# Nanobody design against a flavin reductase-like protein

The target is a flavin reductase-like domain-containing protein from Bacillales, and the sequence used here may represent one domain of it.

Target sequence: MDTKLLRQTFGKFPTGVTVVTWFDGVGINGITVNSFTSVSLEPALALVSIDKKANALSQMKNNAFTINILSDQQESIAWQFAGRKQEGLEITWIKDGIAPKIEDVCAFIECKPWKEVDAGDHVLFIGEILNFGRTNSEALTFFEGKMGSTKQFIQQ

The binder is a nanobody (VHH), a single antibody domain whose framework carries the variable loops CDR1, CDR2 and CDR3.

Starting design: EVQLVESGGGLVQPGGSLRLSCAASGFIFSDYKMGWFRQAPGQEREFVALIDWTDDSTDYEDSAKGRFTISRDNAKNTVYLQMNSLKPEDTGVYFCAAEYVDVSGFAPGHMWGQGTQVTVSS

Structure prediction before any mutation:
């Protein structure tokens, strides 16, 4: 199996960019993924897929999490939680719920754990949605390994 | 066995230059993005520079722009970092990294070298 070609094939599906965040008992941690899927409205469920090699896996088990859908102004936050620590980056956290939220995101989805499914080299984390919100910000996008913005979709 | 072996570190005066090299083996070098990270005492490893599978796409942290140049030679399985106009703030252990990219195209982790010390002091 040529996994590089398979990843490039998956990259032909344009996505948003999310940072999944949680409380780890002493602070806040997160991981950047684009594996967000809306799952169900009754019950209200969302899903992210997390690589088993990520340190996040053990911390997310049976834990609440927020799916932060990033705005096009938050590319540095995406890289911060994708293994490229950004010098001097300051993140404003909103801690009014069961999981931390990043201020000024395009949208957030706050979840309690629902089900975790072992799926090969990933685990699917399905969360029951307890709170959600959105802003008017343009979204950060990801296509063929490159960050972009929904500004191009909203030309008049 | 995957190996990333850095060389070229050392002591240099402010304003000086160093060229770091990283020899890679045990994996298909041209299939990985390659990068350099640095770690100052008491701090986390921080991103410095990354180069795509070829040498036509690069990314740098802000303070490195215009001073550092990353390059790669896929025939020699080697990645380089030319560091010019060095500052005391550039002091740290420099690690070569092969960026593992998961199904989504984001890196859940890296393969790391052992590091080479760069010290910028008068």
């Amino acid at each position: 199996m040529d996994t590089k070609l398979l990843r490039q094939t998956f990259g032909k599906f344009p996505t948003g960019v999310t940072v999944v965040t949680w409380f780890d008992g002493v602070g806040i941690n997160g991981i950047t993924v684009n594996s967000f899927t809306s799952v169900s409205l009754e019950p209200a469920l969302a899903l992210v897929s997390i690589d088993k090699k990520a340190n996040a896996l053990s911390q997310m088990k049976n834990n609440a999490f927020t799916i932060n859908i990033l705005s096009d102004q938050q590319e540095s936050i995406a890289w911060q939680f994708a293994g490229r620590k950004q010098e001097g980056l300051e993140i404003t956290w909103i801690k009014d719920g069961i999981a931390p939220k990043i201020e000024d995101v395009c949208a957030f989805i706050e979840c309690k754990p629902w089900k975790e499914v072992d799926a090969g080299d990933h685990v699917l984390f399905i969360g029951e949605i307890l709170n959600f919100g959105r802003t008017n910000s343009e979204a950060l996008t990801f296509f063929e390994g490159k960050m972009g913005s929904t500004k191009q979709f909203i030309q008049q | 066995e995957v190996q990333l072996v850095e060389s070229g570190g050392g002591l240099v005066q402010p304003g000086g230059s160093l060229r770091l090299s990283c020899a890679a083996s045990g994996f298909i070098f041209s299939d990985y993005k390659m990068g350099w990270f640095r770690q100052a005492p008491g701090q986390e490893r921080e991103f410095v520079a990354l180069i795509d599978w070829t040498d036509d796409s690069t990314d740098y942290e802000d303070s490195a722009k215009g001073r550092f140049t990353i390059s790669r030679d896929n025939a020699k399985n080697t990645v380089y970092l030319q560091m010019n106009s060095l500052k005391p703030e550039d002091t740290g252990v420099y690690f070569c990294a092969a960026e593992y990219v998961d199904v989504s195209g984001f890196a859940p982790g890296h393969m790391w070298g052992q590091g080479t010390q760069v010290t910028v002091s008068s």

Residues are numbered sequentially along each chain, not by an antibody scheme. The site on the target draws on helices (including Lys4, Arg7 and Trp79), strands (including Val17, Val33, Asp51, His122 and Phe142) and loops (including Asn34 and the stretch from Gly83 to Glu87). It therefore presents a mixture of hydrophobic, polar and charged groups.

All structures and binding outcomes here are computed, and none is measured by experiment. Each variant adds one binder mutation to the running best and is compared with it.

## 1. p.Asp102Ser

Replacing Asp102 with serine in CDR3 gives a far better predicted binder than the starting design. The starting design cannot be placed reliably on the target, so there are no earlier contacts to compare. In the variant, binder Ser102 rests against target Asp51 and forms hydrogen bonds with both that residue and target His122.

An aspartate in the same place would bring two negative charges together. Serine probably relieves this repulsion while supplying a small hydrogen bond donor. The variant becomes the running best.

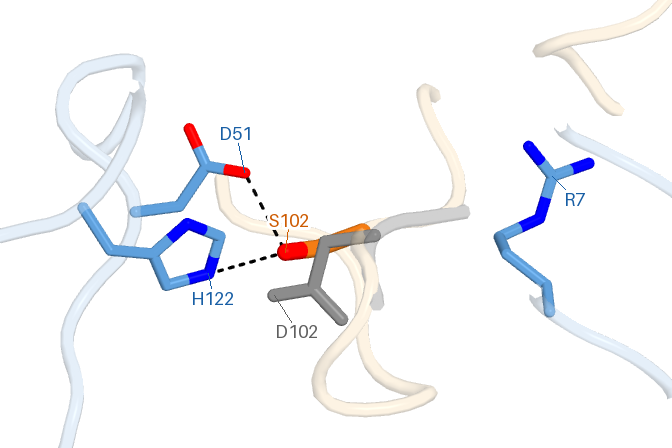
Close-up of p.Asp102Ser, with the old side chain in gray, the new one in orange, and target Arg7, Asp51 and His122 in blue. Only one of the repeated predictions is pictured each time, with dashes for its possible hydrogen bonds; the text follows the consensus of the predictions, so the two can differ.

## 2. p.Pro108Tyr

With tyrosine in place of Pro108 in CDR3, the nanobody is a far poorer predicted binder. The proline lies against target Asp51, Lys53 and Ala54. Tyrosine keeps target Asp51 and Ala54 but trades Lys53 for Ile31.

The effects spread further. Binder Trp53 gains contact with target Lys4 and Arg7, while binder Asp52 and Thr54 lose their salt bridge and hydrogen bond, respectively, to Lys4. The salt bridge from binder Glu99 to target Arg84 also disappears. Proline restricts the backbone, so it may hold CDR3 in a shape that supports the wider interface. Pro108 stays.

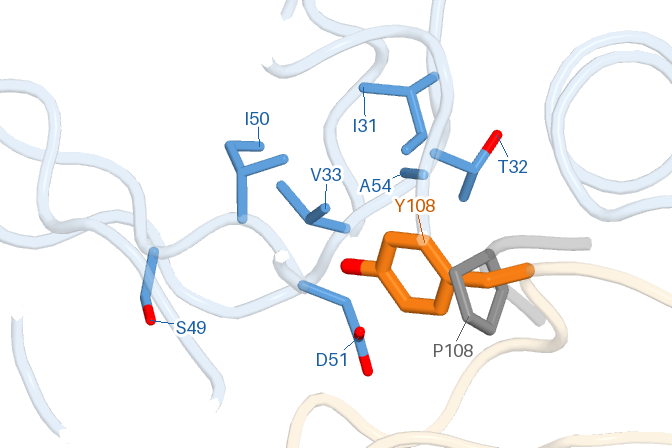
The p.Pro108Tyr mutation among target residues including Ile31, Asp51 and Ala54.

## 3. p.Phe106Pro

Changing Phe106 in CDR3 to proline produces a much poorer predicted binder. In the running best, the phenyl ring nestles among target Val17, Thr32, Val33, Asn34, Trp79, Ala82, Phe142 and Met147. With proline, no dependable bound arrangement emerges.

This largely hydrophobic pocket suits a broad, nonpolar ring. Proline probably leaves much of it empty and may also distort the loop. The running best keeps Phe106.

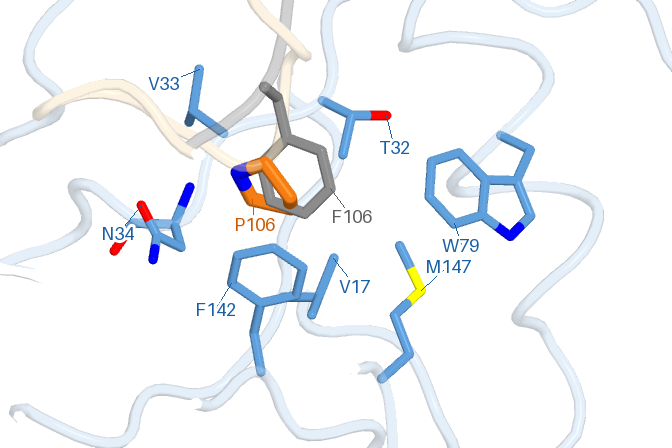
The p.Phe106Pro mutation with target residues including Val17, Val33, Trp79, Phe142 and Met147.

## 4. p.Asp52Tyr

Tyrosine at CDR2 position 52, in place of aspartate, makes a far poorer predicted binder. Binder Asp52 forms a salt bridge with target Lys4, whereas the variant has no trustworthy placement on the target.

The mutation removes a charge and adds a bulky ring at the same time. Either could be responsible, and this comparison cannot separate them. Asp52 is retained.

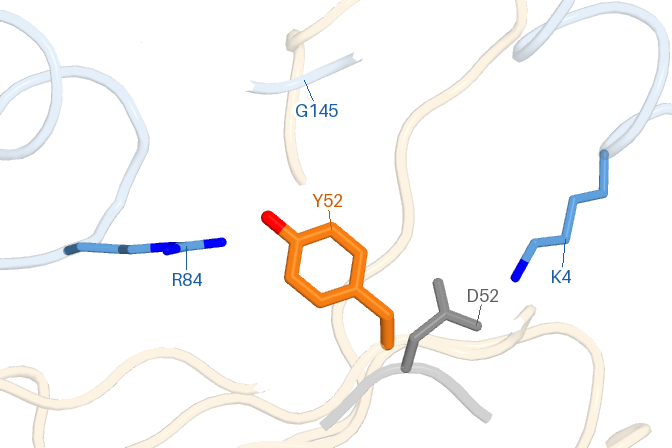
The p.Asp52Tyr variant laid onto the earlier design's pose, with target Lys4, Arg84 and Gly145.

## 5. p.Leu50Ile

Exchanging Leu50 in CDR2 for isoleucine yields a better predicted binder. Both side chains lie against target Arg84. Elsewhere, binder Trp53 gains contact with target Lys4, while the Asp52 salt bridge and Thr54 hydrogen bond from the binder to that lysine are lost. So is a hydrogen bond from binder Asp31 to target Thr3.

Isoleucine has the same size as leucine but branches closer to the backbone, which may fit better beside the arginine, although the contacts alone do not explain the gain. The result also suggests that the Asp52 salt bridge is dispensable. Ile50 joins Ser102 in the running best.

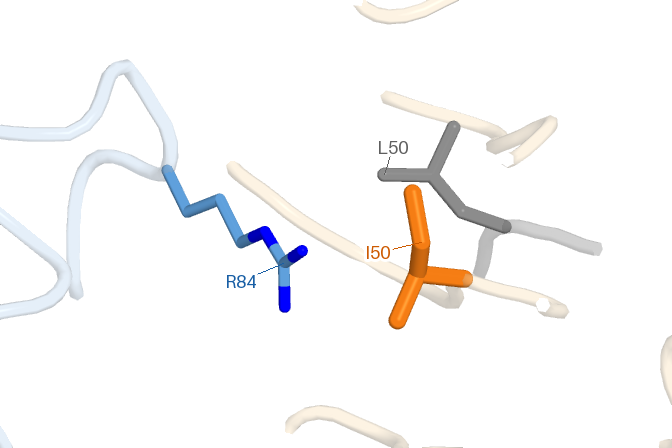
The p.Leu50Ile mutation beside target Arg84.

## 6. p.Ile28Thr

The variant with threonine for Ile28 in CDR1 is a comparable predicted binder to the running best. Neither residue makes lasting contact with the target, which probably explains why moving from a hydrophobic side chain to a smaller, polar one matters so little. The mutation is not carried forward.

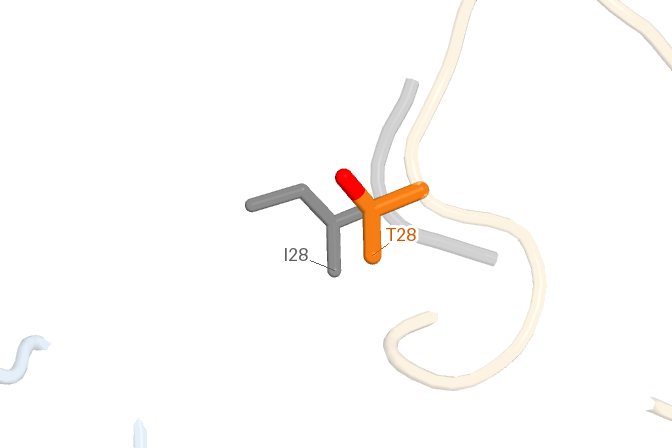
The p.Ile28Thr mutation, with no target residue near enough to be drawn.

## 7. p.Glu99Asp

Shortening Glu99 in CDR3 to aspartate leaves a far poorer predicted binder. The glutamate forms a salt bridge with target Arg84, and after the mutation the nanobody's position on the target becomes uncertain.

Both residues are negative, but aspartate is one methylene group shorter. The likely inference is that reach matters here as well as charge, because the carboxylate has to meet the arginine at a suitable distance and angle. Glu99 stays.

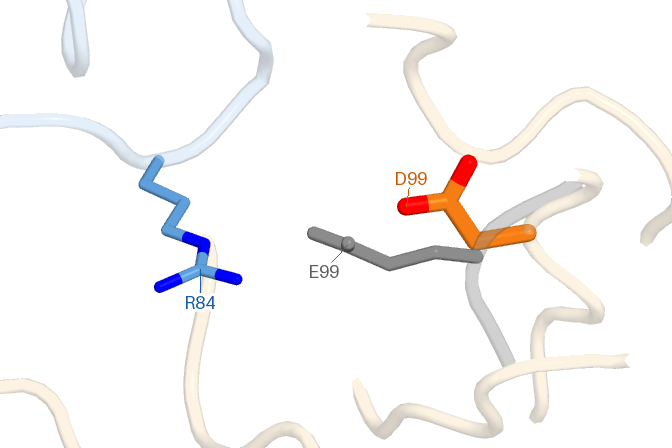
Close-up of p.Glu99Asp and target Arg84.

## 8. p.Ile50Trp

When tryptophan replaces Ile50 in CDR2, the result is a much poorer predicted binder. Isoleucine sits against target Arg84, while the tryptophan variant gives no convincing complex.

Tryptophan can stack well on arginine, but only where its large ring has room. Taken together, leucine, isoleucine and tryptophan suggest a confined space that suits a medium-sized aliphatic side chain. The running best keeps Ile50.

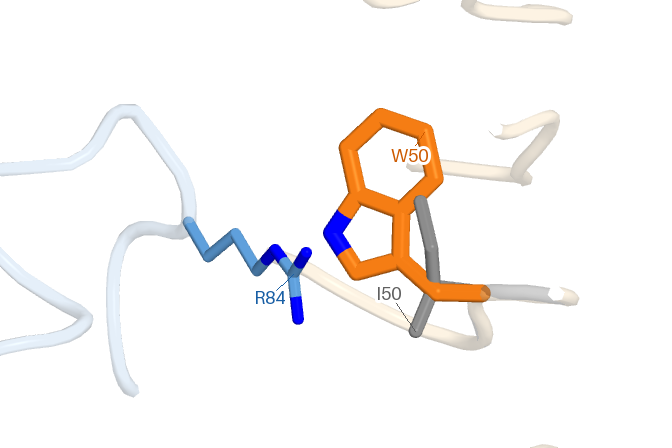
The p.Ile50Trp variant superimposed on the earlier design's pose, beside target Arg84.

## 9. p.Phe106Ile

Isoleucine in place of Phe106 in CDR3 gives a far poorer predicted binder. Phenylalanine occupies the pocket that includes target Val17, Trp79, Phe142 and Met147, but the variant is too uncertainly placed for contacts to be assigned.

Since isoleucine is also hydrophobic, nonpolar character alone seems insufficient. Along with the proline result, this points to a need for the size and flat aromatic shape of phenylalanine. Phe106 is retained.

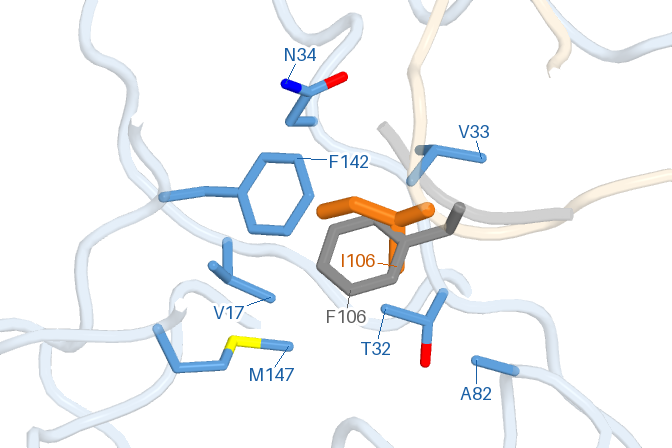
The p.Phe106Ile mutation with target residues including Val17, Val33, Ala82, Phe142 and Met147.

## 10. p.Gly105Asp

Mutating Gly105 in CDR3 to aspartate makes the nanobody a far poorer predicted binder. Glycine only grazes target Asn34 and Phe142, and with aspartate no reliable binding mode is found.

Light contact does not necessarily mean spare room. An added side chain may crowd the target or disfavor a backbone turn that glycine adopts easily, and a charge beside the hydrophobic pocket could add to the cost. Gly105 stays.

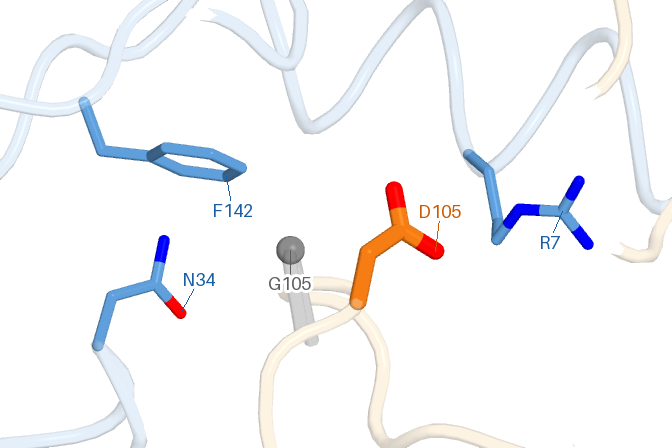
The p.Gly105Asp mutation near target Arg7, Asn34 and Phe142.

## 11. p.His110Tyr

The CDR3 variant carrying tyrosine for His110 is a much poorer predicted binder. Both rings rest on target Gly83, and the variant even gains a salt bridge between binder Asp59 and target Arg84.

These contacts do not account for the decline. They do show that an extra salt bridge is no guarantee of a better prediction. The running best keeps His110.

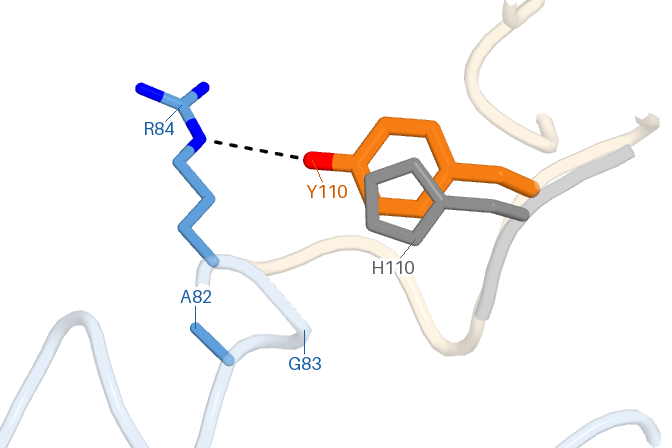
The p.His110Tyr mutation alongside target Ala82, Gly83 and Arg84.

## 12. p.Ser102Glu

Substituting glutamate for Ser102 in CDR3 produces a far poorer predicted binder. Serine forms a hydrogen bond with target Asp51, whereas the glutamate variant has no well-defined position on the target.

Both acidic residues tried here thus fare much worse than serine. Repulsion from target Asp51 is a plausible shared cause, though both are also larger than serine and may simply fit less well. Ser102 is retained.

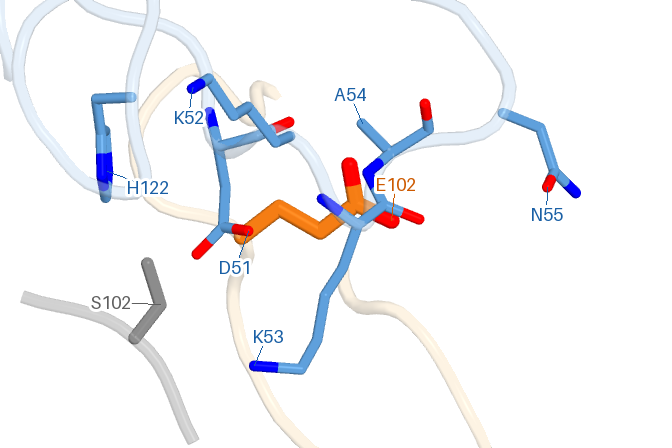
The p.Ser102Glu variant laid onto the earlier design's pose, with target residues including Asp51, Lys53 and His122.

## 13. p.Gly105Ala

With alanine replacing Gly105 in CDR3, the design is a far poorer predicted binder. The glycine lightly brushes target Asn34 and Phe142, yet adding just a methyl group leaves no credible model of the complex.

Alanine is neutral, so charge cannot explain both results at this position. Tight space or a backbone shape that requires glycine would fit the alanine and aspartate outcomes alike. Gly105 again stays.

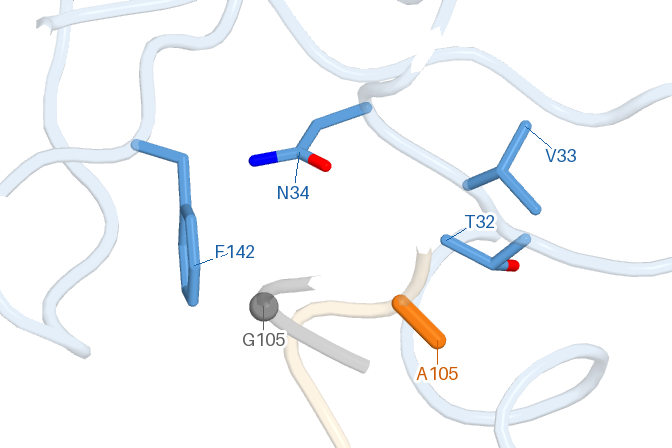
The p.Gly105Ala mutation with target Thr32, Val33, Asn34 and Phe142.

## 14. p.Lys33Asn

Changing Lys33 in CDR1 to asparagine gives a better predicted binder. The lysine holds a positive charge close to target Arg84, while the neutral asparagine makes only glancing contact with it.

Elsewhere, binder Asp31 gains a backbone hydrogen bond to target Arg7, and binder Trp53 settles against target Arg7 and Gln8. Binder Tyr100, Val101 and Phe106 lose their packing against target Lys53, Arg7 and Asn34, respectively. Relief of charge repulsion is the simplest reading, although these rearrangements may contribute. Asn33 is carried into the running best.

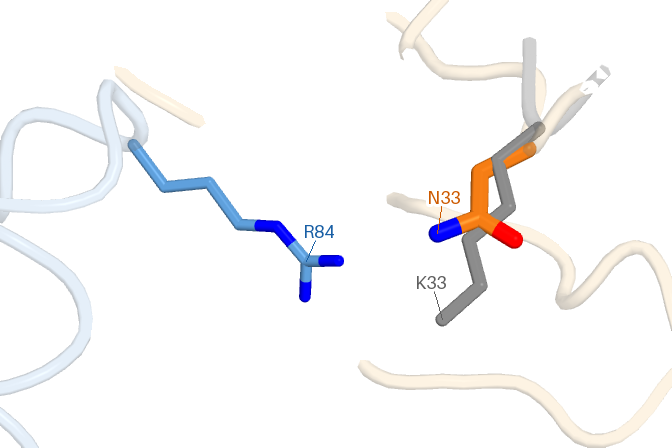
The p.Lys33Asn mutation next to target Arg84.

## 15. p.Asp59Trp

Tryptophan in place of Asp59 in CDR2 makes a poorer predicted binder. The aspartate sits near the similarly charged target Glu75, and tryptophan removes this pairing and leans on target Lys146. However, binder Glu44 loses its salt bridge with target Lys85, and binder Ser102 loses its hydrogen bond to target His122.

These losses may outweigh any local benefit, so removing a like-charge pair has to be judged across the whole interface. Asp59 is retained.

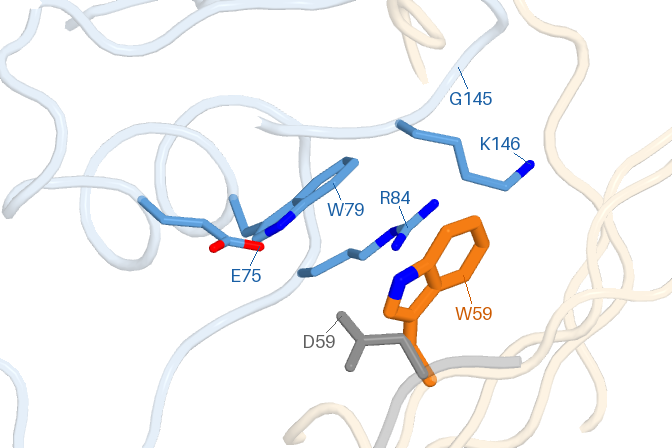
The p.Asp59Trp mutation with target Glu75, Trp79, Arg84, Gly145 and Lys146.

## The overall best design

The overall best is variant 14, which combines p.Asp102Ser, p.Leu50Ile and p.Lys33Asn. It is a far better predicted binder than the starting design, and its interface is modelled with confidence.

Final sequence: EVQLVESGGGLVQPGGSLRLSCAASGFIFSDYNMGWFRQAPGQEREFVAIIDWTDDSTDYEDSAKGRFTISRDNAKNTVYLQMNSLKPEDTGVYFCAAEYVSVSGFAPGHMWGQGTQVTVSS

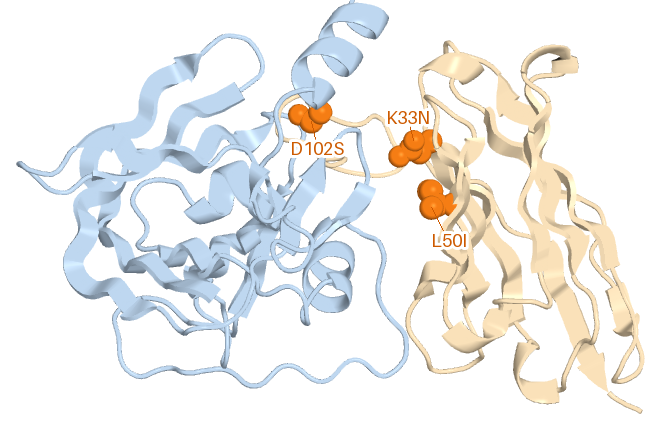
The whole final complex, with the target in pale blue, the binder in pale orange and the side chains that differ from the start as orange spheres.

## What this target wants from a binder

The predictions favor an interface centered on a closely fitted CDR3. On the binder, this means phenylalanine at 106 to fill the hydrophobic pocket, glycine at 105, proline at 108 and histidine at 110. Position 102 suits a small, neutral hydrogen bond donor, with serine engaging target Asp51 and His122.

Around target Arg84, the predictions favor a binder with the reach and charge of glutamate at 99, a compact aliphatic isoleucine at 50 and a neutral asparagine at 33. The final model also has binder Trp53 and Tyr100 against the target's N-terminal helix, binder Ser104 hydrogen bonded to target Asn34, Ser49 and His122, and framework Arg38 and Glu44 paired with target Glu87 and Lys85. No variant tests those supporting positions directly.

The predictions disfavor acidic residues at binder position 102, a positive charge at 33, a shorter acid at 99, added side chains at 105 and smaller, nonaromatic residues at 106. They also argue against the large aromatic replacements tried at 50, 52, 59, 108 and 110, even where these bring new contacts.